Nanobody mutations against a bacterial DUF3368 domain-containing protein

The target is a bacterial DUF3368 domain-containing protein: MTDKLTVVITDTSCFIILEKLQALHLLPQLFGNIITTPEIAAEYGNPLPDWVNIQTVTNTELQQQLAQQVDPGEASAIALAAEIDCDYLLTDDKDARKLAAKRGIAIKGSGGVLLLAKELGAIPLLKPYLEKMQQTNFRISSQLIEALLRDAGE

The starting nanobody, numbered sequentially along its chain, is: QVQLQESGGGLVQAGGSLRVSCAASGRTFRILATAWFRQAPGKEREFLAAMLSNGFTNYGDSVRGRFTISRDYAKNSVDLQLDGLRPEDTAVYYCAAVYILSGGGPRGEKRYWGQGTQVTVSS

In silico complex, binder last:
């Protein structure tokens, strides 16, 4: 049954870096159902692709609690992930990852998305994407880059 | 834990065709990709094709136009049709299920590999 889909919540940082890498299209190739919040959509600042579903958080009490620890966009995404049955929250922010993990929400970063894309043939090489990522102000450790390239066989 | 069983390998003359199949036994539908790889003696494992859970397919460059990945709904399997076979296609053909686990990083993916099926192409 081909319509069983991974539900993925994307925060602003993941949208921004994947757009800069011209790799945003990889999300629907790898994951079937991409959902974000109105707060993330507003912070993104560009029209979102048609395949992104926008859903409003209903548990606003949780959202307000989380906003004391992370920015408003990330708070909305974590709150949404907690109230729906999502497979992964996509985030590169350390504080957001920590909060999501404490609540049992599965997490994947932009580097992990690119590695999976390479492994499943959606991109031919991982290394050019990681090099372009390093040319931005996106923070990624050399340890993580080396591990990603090793896992990719590059 | 996913269990995968490949079938359909064998001996075939150059120019011939084979269909290899990957069946997962006793499993419900999962948010996983199913992929085919091959490995010849002394070479690294080579990506051939993937069927993603949303229906997208991807192919390795070396097999473009000759191999076709498809789903067999009756058998609940992911098949790879191997056409125009050449002696250099001789290898063990593996299927793998790829799924994503939480772990706070890129190493959350898990892979389950089948035992492999031998494809031998004679001149």
């Amino acid at each position: 049954m081909t319509d069983k889909l991974t539900v993925v919540i994307t925060d602003t940082s993941c949208f921004i870096i994947l757009e800069k890498l011209q790799a945003l299209h990889l999300l629907p190739q790898l994951f079937g159902n991409i959902i974000t919040t109105p707060e993330i959509a507003a912070e993104y600042g560009n029209p979102l692709p048609d395949w992104v579903n926008i859903q409003t958080v209903t548990n606003t009490e949780l959202q307000q609690q989380l906003a004391q620890q992370v920015d408003p966009g990330e708070a909305s995404a974590i709150a949404l992930a907690a109230e729906i049955d999502c497979d992964y929250l996509l985030t590169d922010d350390k504080d957001a990852r920590k909060l999501a993990a404490k609540r049992g929400i599965a997490i994947k970063g932009s580097g992990g998305v690119l590695l999976l894309a390479k492994e499943l043939g959606a991109i031919p090489l991982l290394k050019p994407y990681l090099e372009k990522m390093q040319q931005t102000n996106f923070r990624i450790s050399s340890q993580l880059i080396e591990a990603l390239l090793r896992d990719a066989g590059e | 834990q996913v269990q995968l069983q490949e079938s359909g390998g064998g001996l075939v003359q150059a120019g011939g065709s084979l269909r290899v199949s990957c069946a997962a036994s006793g499993r419900t539908f999962r948010i996983l990709a199913t992929a085919w790889f091959r490995q010849a003696p002394g070479k690294e494992r080579e990506f051939l094709a993937a069927m993603l859970s949303n229906g997208f397919t991807n192919y390795g460059d070396s097999v473009r136009g000759r191999f076709t990945i498809s789903r067999d709904y009756a058998k609940n399997s992911v098949d790879l049709q191997l056409d125009g076979l050449r002696p250099e296609d001789t290898a063990v053909y593996y299927c793998a299920a790829v799924y994503i686990l939480s772990g706070g990083g890129p190493r959350g993916e898990k892979r389950y590999w089948g035992q492999g099926t031998q494809v031998t192409v004679s001149s």

All structures and binding outcomes here are computed rather than measured.

1. What does L to F at position 52, in the binder's CDR2, do? It is predicted to impair binding. L52 rests against target L30 and L120, while the mutant has no reliable pose to explain the loss. The starting design remains the reference, the best so far and the base for the next mutation.

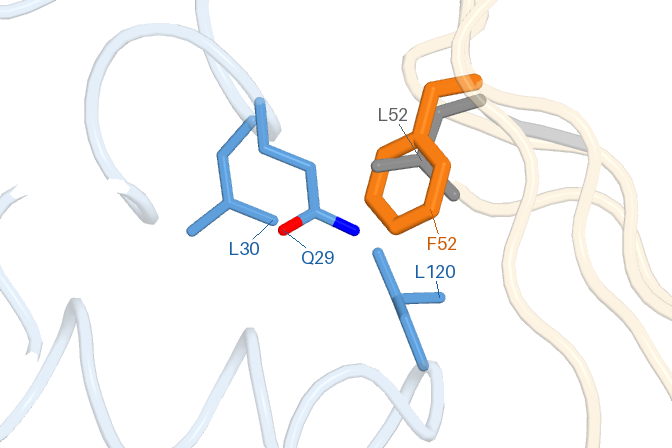
L to F at position 52, with the old side chain gray, the new one orange and target Q29, L30 and L120 blue. Dashes in these pictures mark polar contacts in a single prediction; the text follows the consensus of the predictions, so the two can differ.

2. How does S to G at position 53, in CDR2, fare? It comes out ahead in the prediction and becomes the reference. Either residue only grazes the target's N-terminus, but the pose shifts: binder A24 meets target M1, while binder R27 forms a salt bridge to target D3, which binder R30 also touches. Removing the side chain may allow this fit.

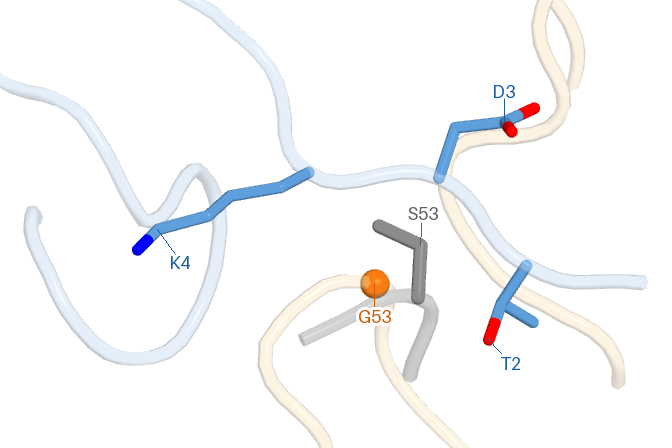
S to G at position 53, beside target T2, D3 and K4.

3. What about G to T at position 104, in CDR3? Predicted binding is about the same, so the reference stays. Glycine brushes target residues 104 to 106, and threonine finds no lasting partner. Contacts gained and lost elsewhere may cancel out.

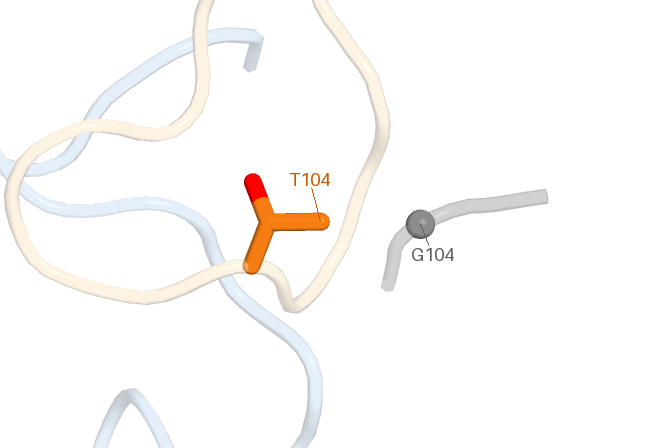
G to T at position 104, with the old binder overlaid on the new pose.

4. What follows from N to G at position 58, in CDR2, with G to R at position 103, in CDR3? The calculation strongly disfavors the pair. Binder N58 hydrogen-bonds to the target's L120 backbone and touches its G121 and A122, whereas binder G103 makes little contact. The mutant cannot be placed reliably; the missing amide, the bulky arginine or both could be responsible.

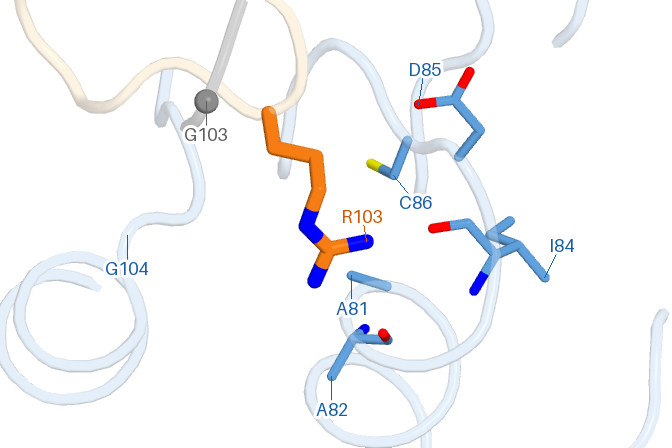
G to R at position 103, overlaid on the earlier pose near target I84, D85, C86 and G104.

5. How do P to V at position 106 and R to L at position 111 work together in CDR3? The design is predicted to bind worse. Position 106 has no steady contact before or after, but leucine loses R111's salt bridge to target E119, and several CDR1 contacts vanish. The lost charge is a plausible cause, though it is not tested alone.

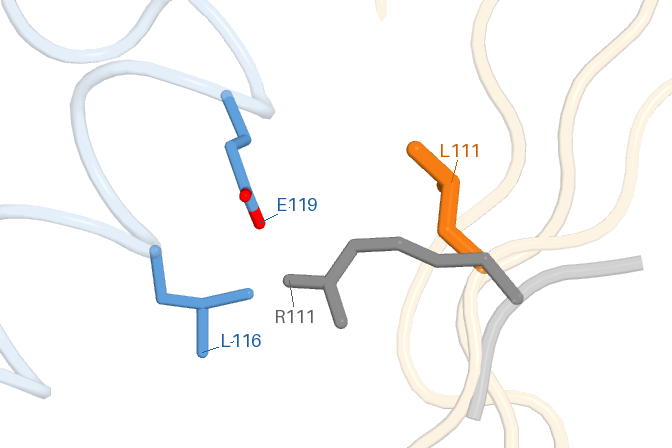
R to L at position 111, near target L116 and E119.

6. Does L to I at position 52 matter? The prediction is essentially level, and leucine stays. Isoleucine gives up target Q29 but still lies against L30 and L120, suggesting that either side chain suits these hydrophobic helix residues.

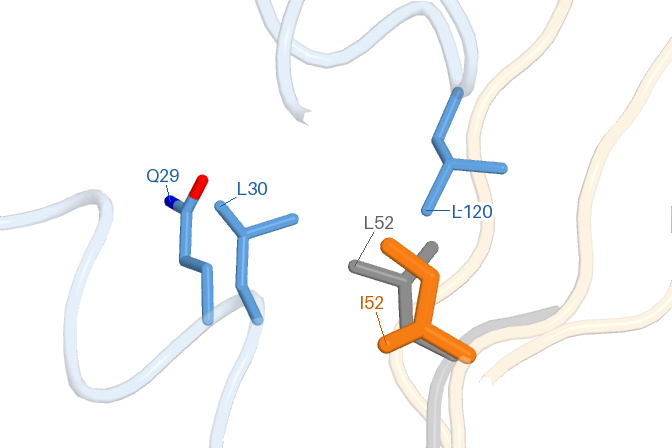
L to I at position 52, with target Q29, L30 and L120.

7. What happens with L to E at position 32, in CDR1, and N to D at position 58? They are predicted to diminish binding greatly. No credible pose emerges. Binder L32 sits among target L5, F31 and L116, where burying a charge is probably costly, and aspartate cannot donate N58's hydrogen bond. Either could account for the drop.

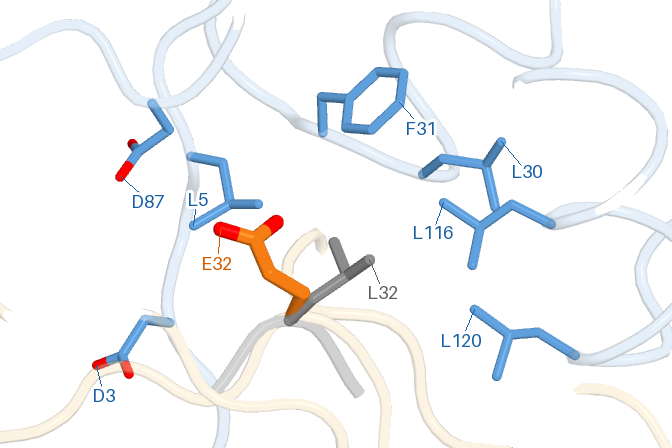
L to E at position 32, overlaid on the earlier pose near target L5, F31 and L116.

8. And R to Y at position 27 with L to I at position 32, both in CDR1? The calculation finds little difference, and neither is kept. Tyrosine loses the salt bridge to target D3, and isoleucine retains only target L5. That bridge appears dispensable, and position 32 seems to tolerate another hydrophobic shape.

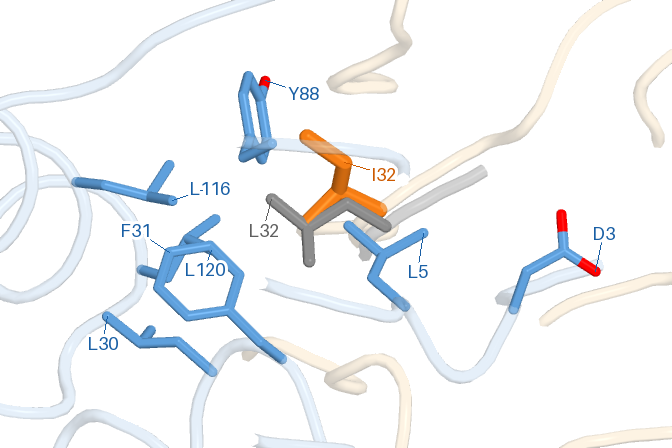
L to I at position 32, near target L5, F31, Y88 and L116.

9. Where do R to L at position 30, in CDR1, and G to T at position 105, in CDR3, lead? This design comes out far behind in the prediction. Binder R30 forms a salt bridge with target D87 and a hydrogen bond to the target's K4 backbone, while binder G105 hardly makes contact. Leucine probably suits this acidic patch poorly, but the new pose is uncertain and threonine may contribute.

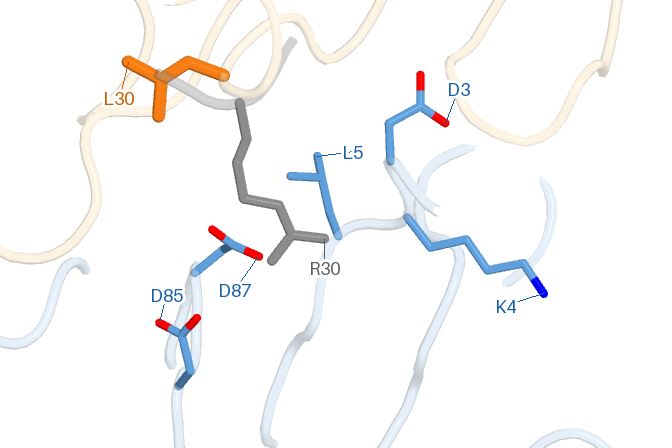
R to L at position 30, near target D3, K4, L5 and D87.

10. What is the effect of L to N at position 52? Predicted binding holds roughly steady, leaving the reference in place. Asparagine keeps contact with target L120, loses L30 and hydrogen-bonds to the Q29 backbone. Gains here and elsewhere may offset the reduced hydrophobic contact and losses at binder R27 and R30.

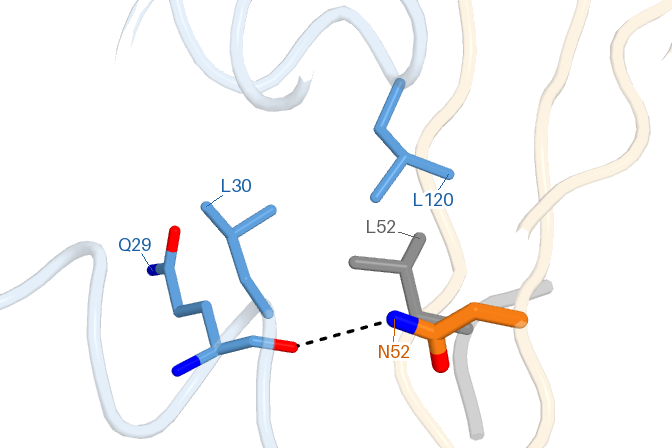
L to N at position 52, with target Q29, L30 and L120.

11. How does G to Y at position 53 fare alongside N to I at position 58? The design is predicted to bind far worse. With no trustworthy pose, the reasons are inferences: tyrosine may crowd the target's N-terminus, and isoleucine's side chain cannot hydrogen-bond to target L120.

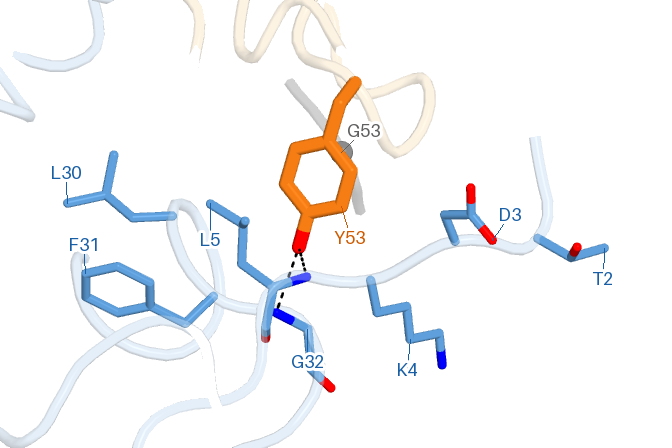
G to Y at position 53, near target T2, D3, K4 and F31.

12. What of G to N at position 53 with G to S at position 108, in CDR3? The pair is heavily disfavored by the calculation. Binder G53 skims the target's N-terminus and binder G108 skims its Y88, but the mutant's placement is unresolved. Limited room at position 53 is a possible explanation, though the mutations are not separated.

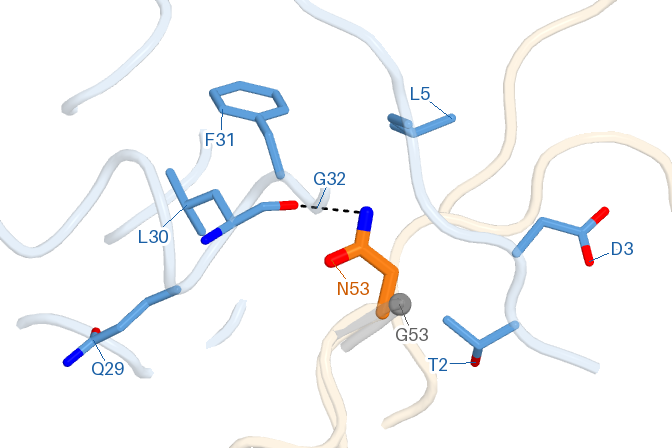
G to N at position 53, near target T2, D3, F31 and G32.

13. What does L to F at position 52 do with G53 in place? Here it is predicted to improve binding, giving a new reference. The ring lies against target L30 and L120, dropping leucine's contact with Q29. Binder N54, S102 and G104 gain hydrogen bonds to the target backbone at Q29, G104 and I107, respectively, while some other contacts lapse. Only position 53 distinguishes this from design 1, so glycine may let the loop accommodate the ring.

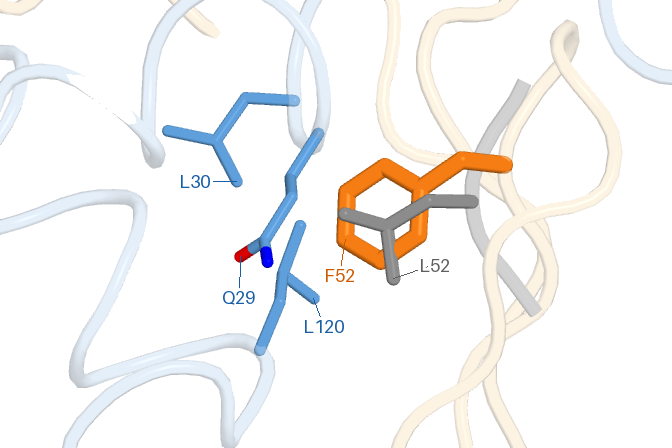
L to F at position 52, beside target Q29, L30 and L120.

14. Does R to K at position 111 change anything? The two designs roughly tie in the prediction, and arginine stays. Lysine only just reaches target E119, suggesting that a close salt bridge is not essential when the positive charge remains.

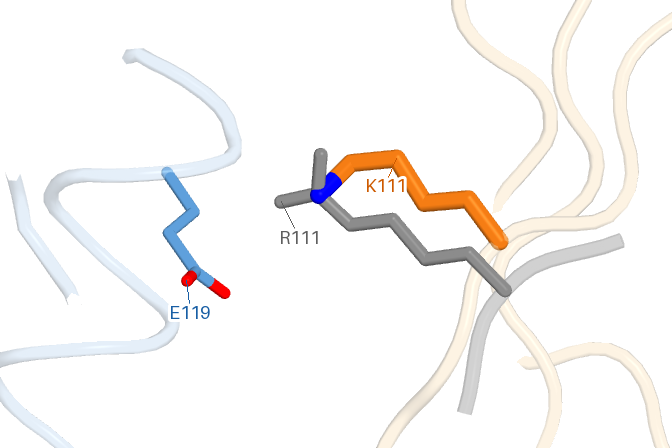
R to K at position 111, with target E119.

15. What comes of I to S at position 100, in CDR3? It is predicted to impair binding severely. Isoleucine contacts target L5, D87 and Y88, whereas serine keeps only Y88, and the hydrogen bonds from binder S102 and G104 disappear. Hydrophobic bulk probably anchors the loop on the target's strands, and new CDR1 contacts do not appear to compensate.

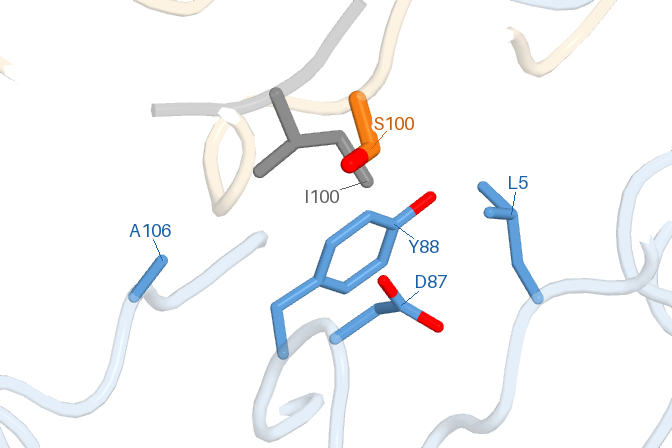
I to S at position 100, with target L5, D87, Y88 and A106.

16. How about N to T at position 54, in CDR2, with P to V at position 106? Together they are predicted to boost binding greatly, and both enter the reference. Binder N54 hydrogen-bonds to the backbone of target P28 and Q29; threonine keeps the Q29 bond and nestles against Q29 and F31, perhaps helped by its methyl group. Proline's contacts with target I107 and K108 give way to valine's faint touch on target G104. The pose also shifts, so neither mutation earns sole credit.

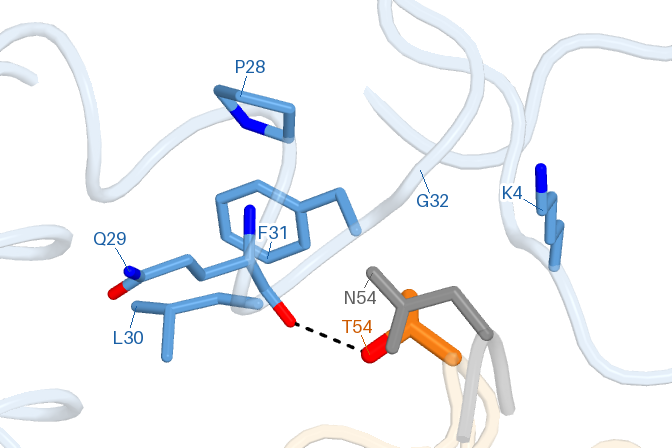
N to T at position 54, near target P28, Q29 and F31.

17. What do N to T at position 58 and G to S at position 108 bring? The calculation favors them, and both are kept. In the reference, binder N58 touches target G121 and A122 but no longer bonds to the L120 backbone. Threonine restores that bond, while position 108 has no steady contact either way. Binder R107 gains a backbone hydrogen bond with target G104, though binder R111 now lies near the like-charged target K108. The added bonds may explain the pair's advantage.

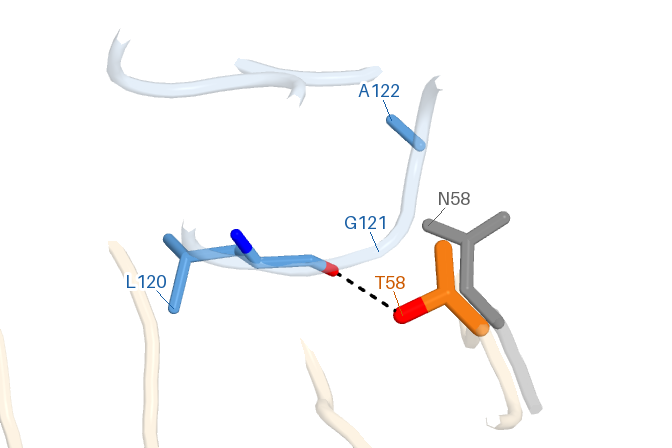
N to T at position 58, with target L120, G121 and A122.

Design 17 is the overall best, carrying F52, G53, T54, T58, V106 and S108. Its modelled interface is confident, and it is predicted to bind far better than the start.

Its sequence is: QVQLQESGGGLVQAGGSLRVSCAASGRTFRILATAWFRQAPGKEREFLAAMFGTGFTTYGDSVRGRFTISRDYAKNSVDLQLDGLRPEDTAVYYCAAVYILSGGGVRSEKRYWGQGTQVTVSS

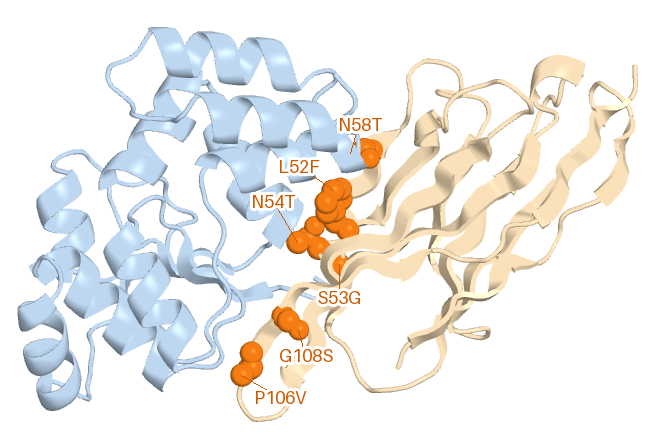
The final complex, with the target pale blue, the binder pale orange and side chains that differ from the start as orange spheres.

What does this target want from a binder? The predictions favor hydrophobic side chains at binder positions 32 and 100, against target L5 and Y88, with binder F47, A50 and F52 gathered around target L120. Position 52 tolerates several residues, and phenylalanine helps with G53 but hurts with S53. Threonines at binder positions 54 and 58 combine close packing with hydrogen bonds to the target backbone. Complementary charges complete the interface: binder R30 with target D87, R107 with target D85 and D87, E109 with target K108, and R111 with target E119.

The predictions argue most directly against serine at binder position 100. Paired mutations also suggest, less certainly, avoiding a negative charge at 32, larger residues at 53, side chains unable to donate a hydrogen bond at 58, and loss of the positive charge at 30 or 111.